# Minibinder substitutions against a Bacillota flavodoxin-like domain-containing protein

Target sequence: MKTLIVYFSWSNNTKNLVEEINKKLHYDVIRIEKEHPYSSDYNQCAYVEAKEEVEKHIHPQIKELKVDVNNYDRILLFFPIWWYTFPMPVGTFIEQIKNYQGQVALFENSYTNDVQYVKNSIEDFKSIAPSIKVENGLFNKTVEDHIKFITDKKY

Starting binder: SENRFAGMSEAEQKREYERRKAELSDRYTAMSEELRQILRENGGDKNAPAVRAKADEILAYHQQFAQTMLDYEELNPDDVDQEGFMP

Predicted complex (target, then binder):
Amino acid sequence: MKTLIVYFSWSNNTKNLVEEINKKLHYDVIRIEKEHPYSSDYNQCAYVEAKEEVEKHIHPQIKELKVDVNNYDRILLFFPIWWYTFPMPVGTFIEQIKNYQGQVALFENSYTNDVQYVKNSIEDFKSIAPSIKVENGLFNKTVEDHIKFITDKKY
Amino acid sequence: SENRFAGMSEAEQKREYERRKAELSDRYTAMSEELRQILRENGGDKNAPAVRAKADEILAYHQQFAQTMLDYEELNPDDVDQEGFMP
């Protein structure tokens, strides 16, 4: 089984989480990168740019993926919760891989522990890519929790 | 302008920020459940006046915390997860 980590990160917190996890797991990793980056100003990104995208269901253009996902049996997809679900560049990624034949597990972080965001994210994923086998991973857990969970699942 | 953490030690700043963050998380969760109940009471209509009023209240509360986070970050730039504090 060959595993790929895919993540979205704006202020690098998710990036740092993935890097710490992967020190033990040594999987291939790619970053989802929006073609036209969000502002580095929190208020502009959160309350203007990301808000507009989610309200208007805009999946923004992302940079060309550096791998062919079909070379992997599993994707571990990491993102922060933005506006009650995954960030919209993650939506673009899901559209691009909608015919992927492998399995996807979702890993989220948020300042809250509201499990409705996890439910929203997997429901929105299935709405875009109904044929992909998707399951919940972890929400708001530590580096060590991720390593244990991923190892136990034999990803 | 006044940074609300000015005059505190680094340890006091972290304790106060973590306390405010926990309060935000609790209140936001409670208000989100209230919104979901109001939405159900209005037949799922996201544009119903009561639904919109509650959604606006929740967003205004979140925006107040964003300034708290930015004040803390100004003094503690490596200790903030901005992307994890979206609505």

Every structure and outcome here came from computational prediction, not from measurement.

## Helix 2 and the tail loop

Changing binder Met69 to Gln greatly reduced predicted binding. This helix 2 methionine had rested against target Tyr42. The variant could not be placed reliably, so a need for a nonpolar side chain here was only an inference.

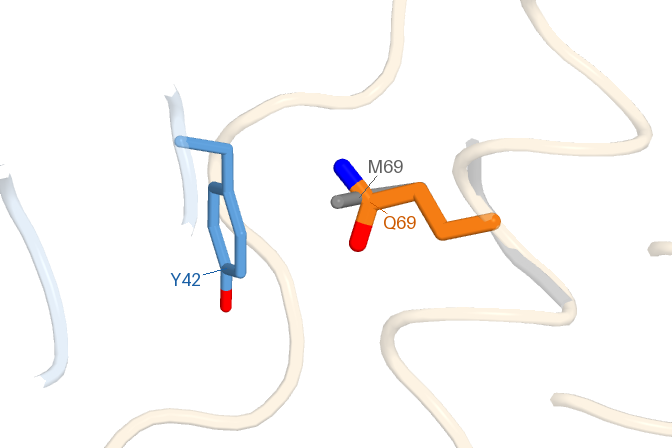
Met69 to Gln overlaid on the earlier pose, with the old side chain gray, the new one orange and target Tyr42 blue. In every panel, a dashed line is a polar contact in that particular model; the description keeps to bonds found in a majority of the models.

Predicted affinity also decreased sharply with Glu83 to Leu, in the binder's tail loop. Glutamate had hydrogen-bonded to target Ser9, Ser11 and Thr14 and to the surrounding backbone, a site well suited to a carboxylate. Leucine, whose side chain cannot form such bonds, touched only target Asn13.

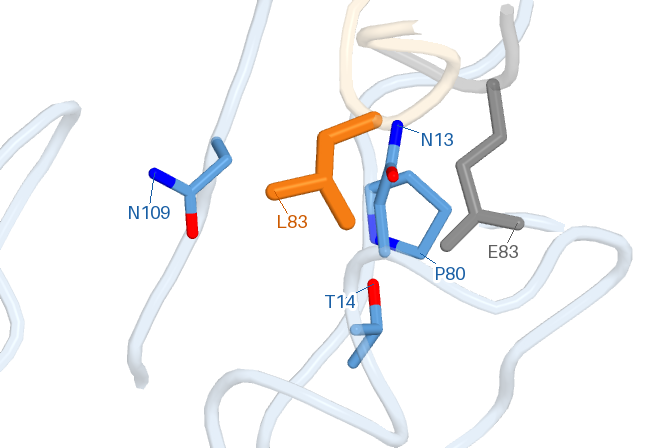
Glu83 to Leu near target Asn13, Thr14 and Pro80, with the old binder overlaid on the new pose.

Next door, Gln82 to Leu left predicted binding essentially unchanged. Leucine kept the contact with target Tyr42 and lost that with Trp10, apparently at little cost. The starting design remained the parent sequence.

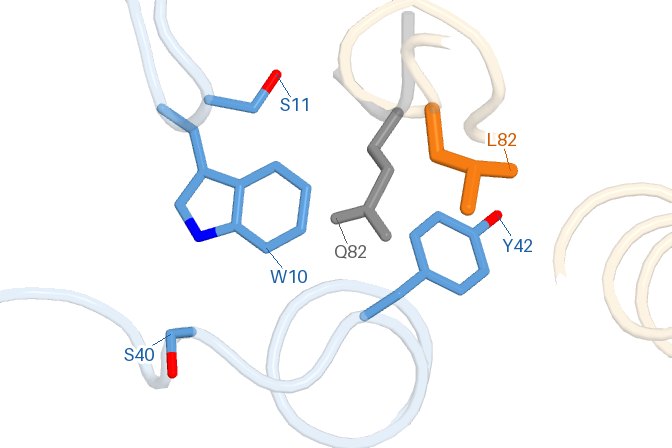
Gln82 to Leu beside target Trp10 and Tyr42.

## Around the target's aromatic residues

Substituting Tyr28 to Trp in binder helix 1 made no appreciable difference to predicted affinity. Tyrosine had touched target Tyr111, while tryptophan also reached Tyr84 and Thr112 and hydrogen-bonded to Tyr117. The contacts did not explain the lack of gain, and the substitution was dropped.

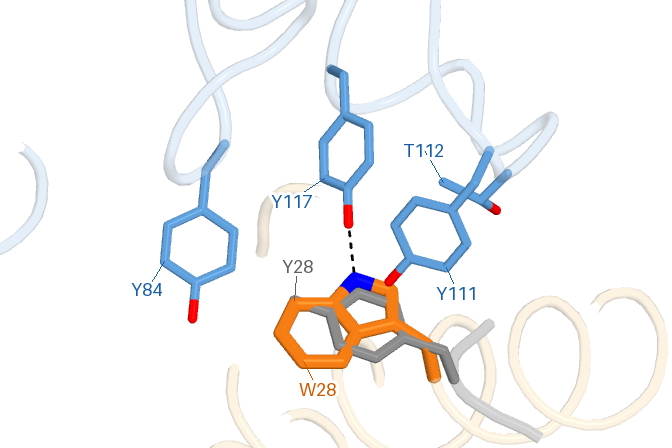
Tyr28 to Trp among target Tyr84, Tyr111, Thr112 and Tyr117.

Pairing Gln63 to Tyr in helix 2 with Met86 to Phe in the tail improved predicted binding, and both entered the parent sequence. Position 63 stayed against target Tyr47. Phe86 kept methionine's contacts with target Trp10, Tyr42, Ala46 and Trp82 and added Cys45 and Ala50, suggesting a fuller fit in this hydrophobic pocket. Binder Gln67 also gained a hydrogen bond to target Asn43. Neither substitution was tested alone.

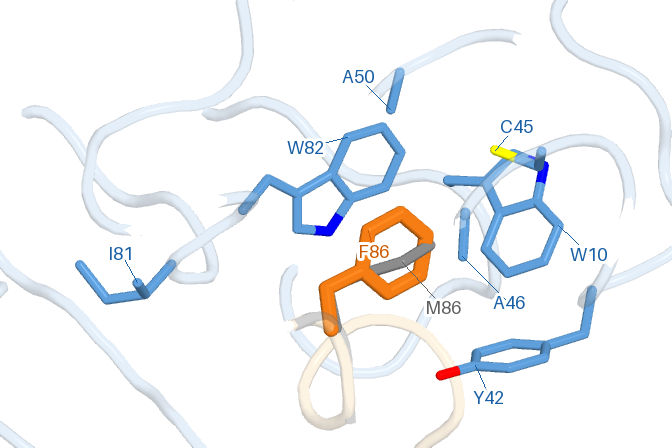
Met86 to Phe among target Trp10, Tyr42, Cys45, Ala46, Ala50 and Trp82.

With Gln67 to Tyr in helix 2, predicted affinity decreased steeply. The hydrogen bond to target Asn43 disappeared, and tyrosine found no stable partner. Binder Ala66 also lost contact with target Tyr47, so the bulky ring may have disturbed the helix's seating.

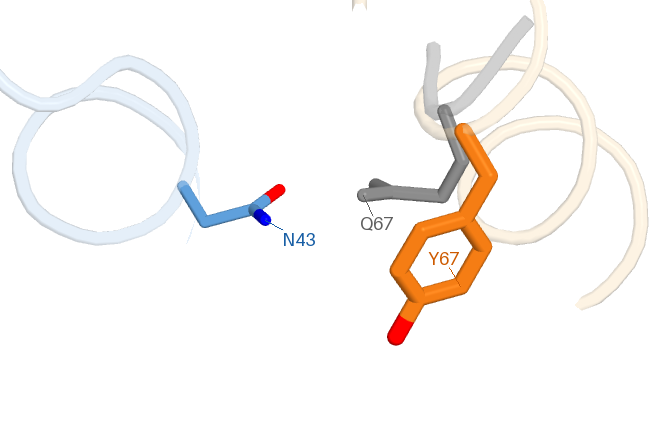
Gln67 to Tyr near target Asn43.

The next step combined His62 to Asn and Gln67 to Arg in helix 2 with Pro87 to Ile at the tail's tip, and predicted binding was greatly reduced. His62 and Gln67 had hydrogen-bonded to target Tyr47 and Asn43, respectively, and Pro87 had made backbone hydrogen bonds with target Trp83 and Tyr84. No dependable pose emerged, and the substitutions' effects could not be separated.

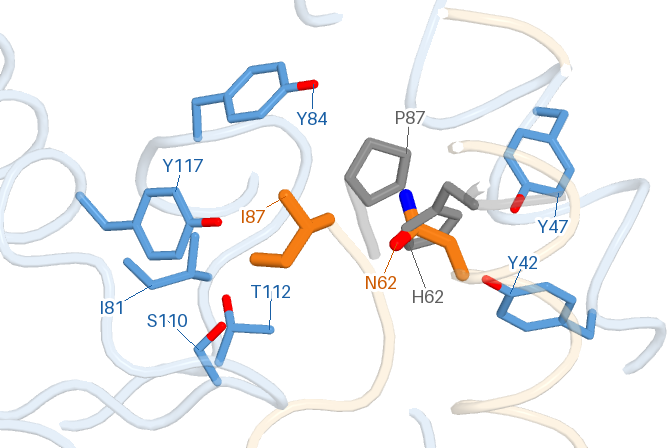
Pro87 to Ile and His62 to Asn near target Tyr42, Tyr47 and Tyr84.

Ala66 to Tyr in helix 2, together with Phe86 to Tyr, strongly reduced predicted binding. Alanine had fitted against target Tyr42 and Tyr47, and phenylalanine had occupied the hydrophobic pocket. Crowding at 66 or a buried hydroxyl at 86 could have been responsible, but the variant's placement was too uncertain to tell.

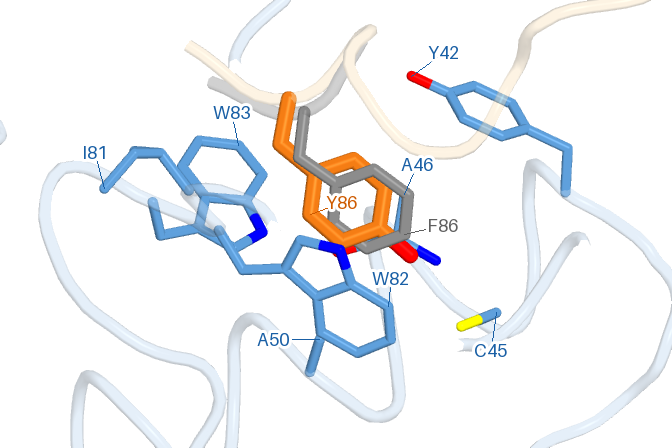
Phe86 to Tyr among target Tyr42, Cys45, Ala46, Ala50 and Trp82.

His62 to Tyr, with Asp81 to Gln in the tail, produced a large decrease in predicted affinity. Tyr62 lost histidine's hydrogen bond and only grazed target Tyr47 and Thr112. Gln81 still touched target Asn13 but lacked aspartate's hydrogen bond to it. Either loss may have mattered.

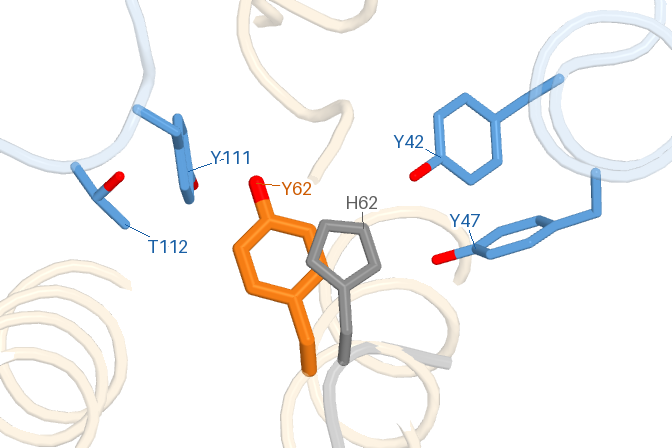
His62 to Tyr near target Tyr42, Tyr47, Tyr111 and Thr112.

## Helix 1 and the target's Tyr111 loop

Tyr28 to Phe and Thr29 to Val in helix 1, plus Phe85 to Asn in the tail, increased predicted affinity and were carried forward. Residue 28 moved from target Tyr111 to Tyr84 and Thr112, and Val29 met target Asp114 where threonine had no lasting contact. Asn85 preserved the backbone hydrogen bond to target Tyr42 and the contact with Tyr111. That target tyrosine also gained a hydrogen bond from binder Tyr17 and contact with binder Lys21, while parting from His62. Helix 1 may have settled better against the loop, though no single substitution could be credited.

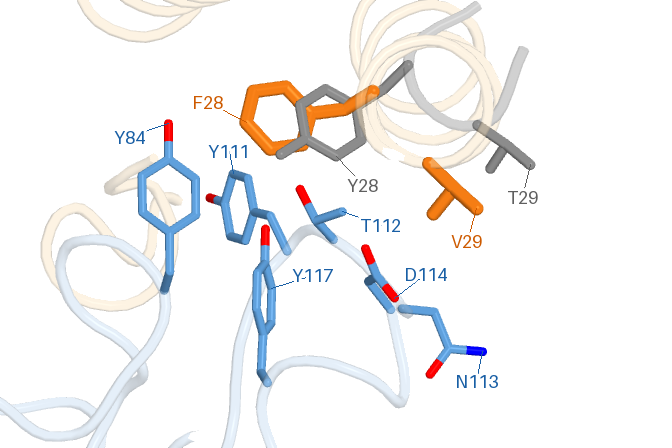
Tyr28 to Phe and Thr29 to Val near target Tyr84, Tyr111, Thr112 and Asp114.

Combining Tyr17 to Ile, Gln82 to Tyr and Glu83 to Leu in the binder sharply reduced predicted binding. Ile17 lost the hydrogen bond to target Tyr111, and Tyr82 left target Trp10 and Tyr42 to brush Tyr111. Leu83 traded glutamate's polar network for contact with target Tyr42, and the salt bridge from binder Arg36 to target Asp114 broke. Leu83 probably contributed, given its earlier effect alone.

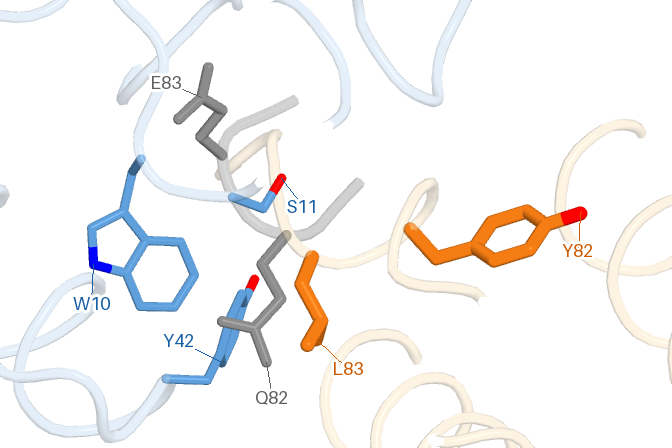
Glu83 to Leu and Gln82 to Tyr near target Trp10, Ser11 and Tyr42, with the old binder overlaid on the new pose.

Leu24 to Phe in helix 1 improved predicted binding and joined the parent sequence. Leucine had leaned on target Tyr111, whereas phenylalanine lay against Thr112. Binder Ser25 gained a hydrogen bond to the Tyr111 backbone, and binder Met69 and His62 made packing contacts with target Tyr111 and Tyr47, respectively. The larger ring seemed to help its neighbours fit.

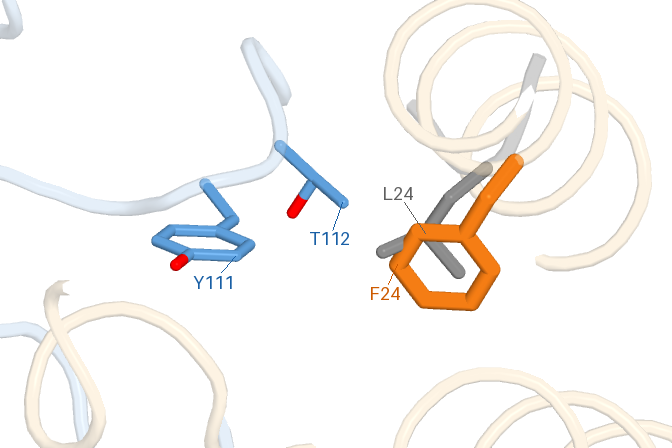
Leu24 to Phe beside target Tyr111 and Thr112.

## The tail loop and its pockets

Predicted affinity decreased when binder Asn85 was changed to Trp. The residue's own contacts with target Tyr42 and Tyr111 persisted, but binder Tyr17, Phe65 and Met69 all lost hold of Tyr111. The large indole may have crowded them away.

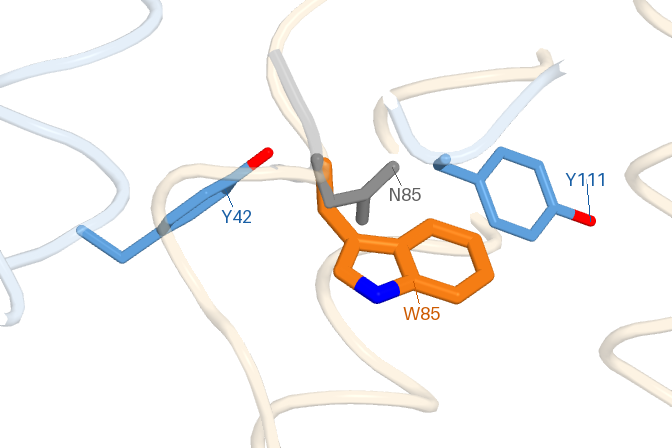
Asn85 to Trp beside target Tyr42 and Tyr111.

Phe86 to Tyr, this time alone, greatly reduced predicted binding. Of the pocket contacts, only that with target Tyr42 survived, and helix 1 lost interactions with target Tyr111. Because the only addition was a hydroxyl, the pocket appeared unable to accommodate a polar tip on the ring.

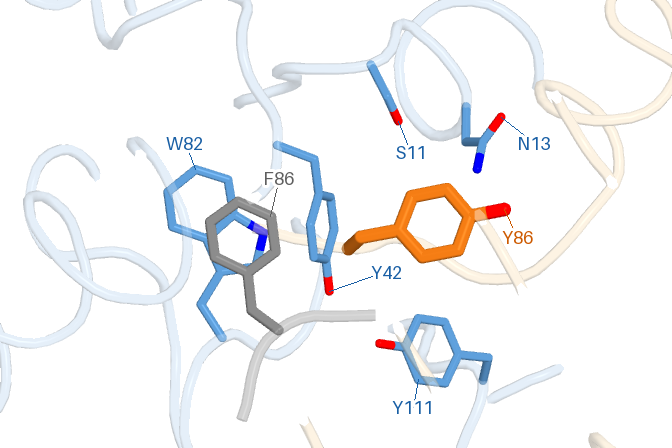
Phe86 to Tyr near target Tyr42, Trp82 and Tyr111, with the old binder overlaid on the new pose.

The tail substitutions Glu83 to Asn and Pro87 to Arg together decreased predicted affinity. The shorter, neutral Asn83 gave up the polar network and made only a backbone hydrogen bond with target Tyr111. Arg87 left target Tyr47, Trp83 and Tyr84 for Trp10 and Ser11, suggesting that the tail had rearranged.

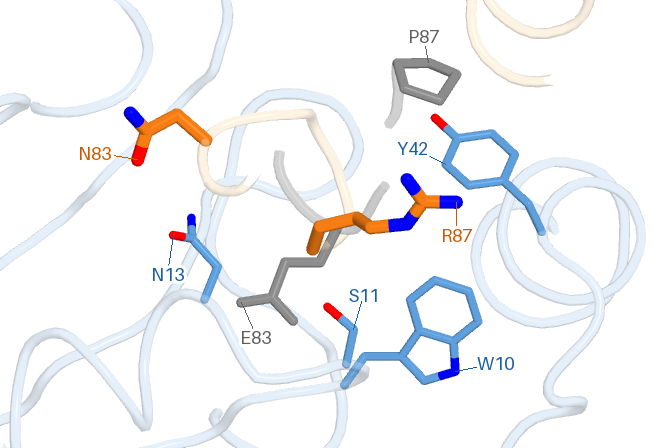
Glu83 to Asn and Pro87 to Arg near target Trp10, Ser11 and Asn13, with the old binder overlaid on the new pose.

## The helices near target Asp114 and Tyr47

Ser32 to Asp in helix 1 and His62 to Glu in helix 2 reduced predicted binding by a wide margin. Serine had only skimmed target Asp114, but aspartate pressed a like charge against it, and binder Arg36 lost its salt bridge. Residue 62 switched its hydrogen bond from target Tyr47 to Tyr84. Both repulsion and the loss of Tyr47 were plausible causes.

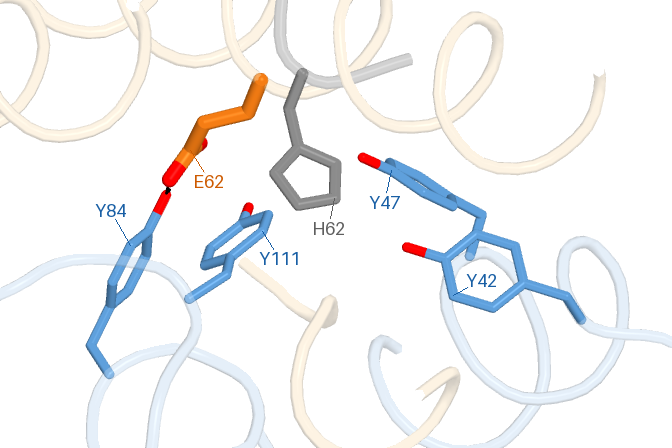
His62 to Glu among target Tyr42, Tyr47, Tyr84 and Tyr111.

## The whole interface

The best design carried Leu24 to Phe, Tyr28 to Phe, Thr29 to Val, Gln63 to Tyr, Phe85 to Asn and Met86 to Phe. Its predicted binding was greatly improved over the start, with a confidently modelled interface.

Final binder: SENRFAGMSEAEQKREYERRKAEFSDRFVAMSEELRQILRENGGDKNAPAVRAKADEILAYHYQFAQTMLDYEELNPDDVDQEGNFP

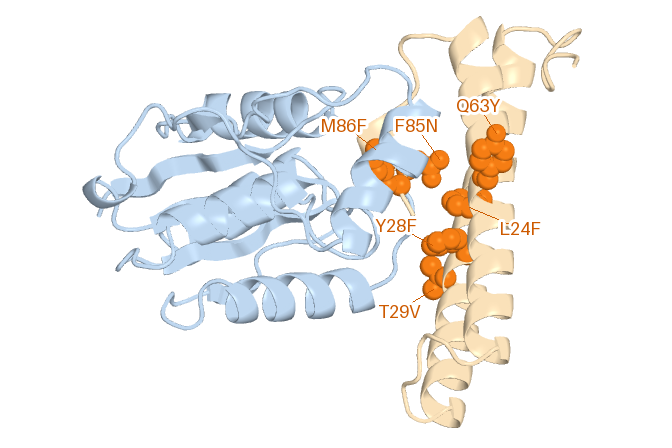
The final complex, with the target pale blue, the binder pale orange and substituted side chains as orange spheres.

The predictions favored a binder anchored by its tail: a Glu83 carboxylate in the target's Ser9 to Thr14 segment, a nonpolar Phe86 ring in the pocket by target Trp10 and Trp82, and Pro87 against target Trp83 and Tyr84. On helix 2, they favored nonpolar Met69 and small Ala66 against target Tyr42, with His62 and Gln67 hydrogen-bonding to target Tyr47 and Asn43. On helix 1, they favored hydrophobic residues along the target's Tyr111 loop, most clearly Phe24, with Arg36 pairing with target Asp114.

The changes to avoid were removing the carboxylate at binder position 83, adding a ring hydroxyl at 86, and placing glutamine at 69, tyrosine at 67 or tryptophan at 85. An acid at 32 and replacements of His62, Ala66 or Pro87 also looked unfavorable, though these were tested only in combination with other substitutions.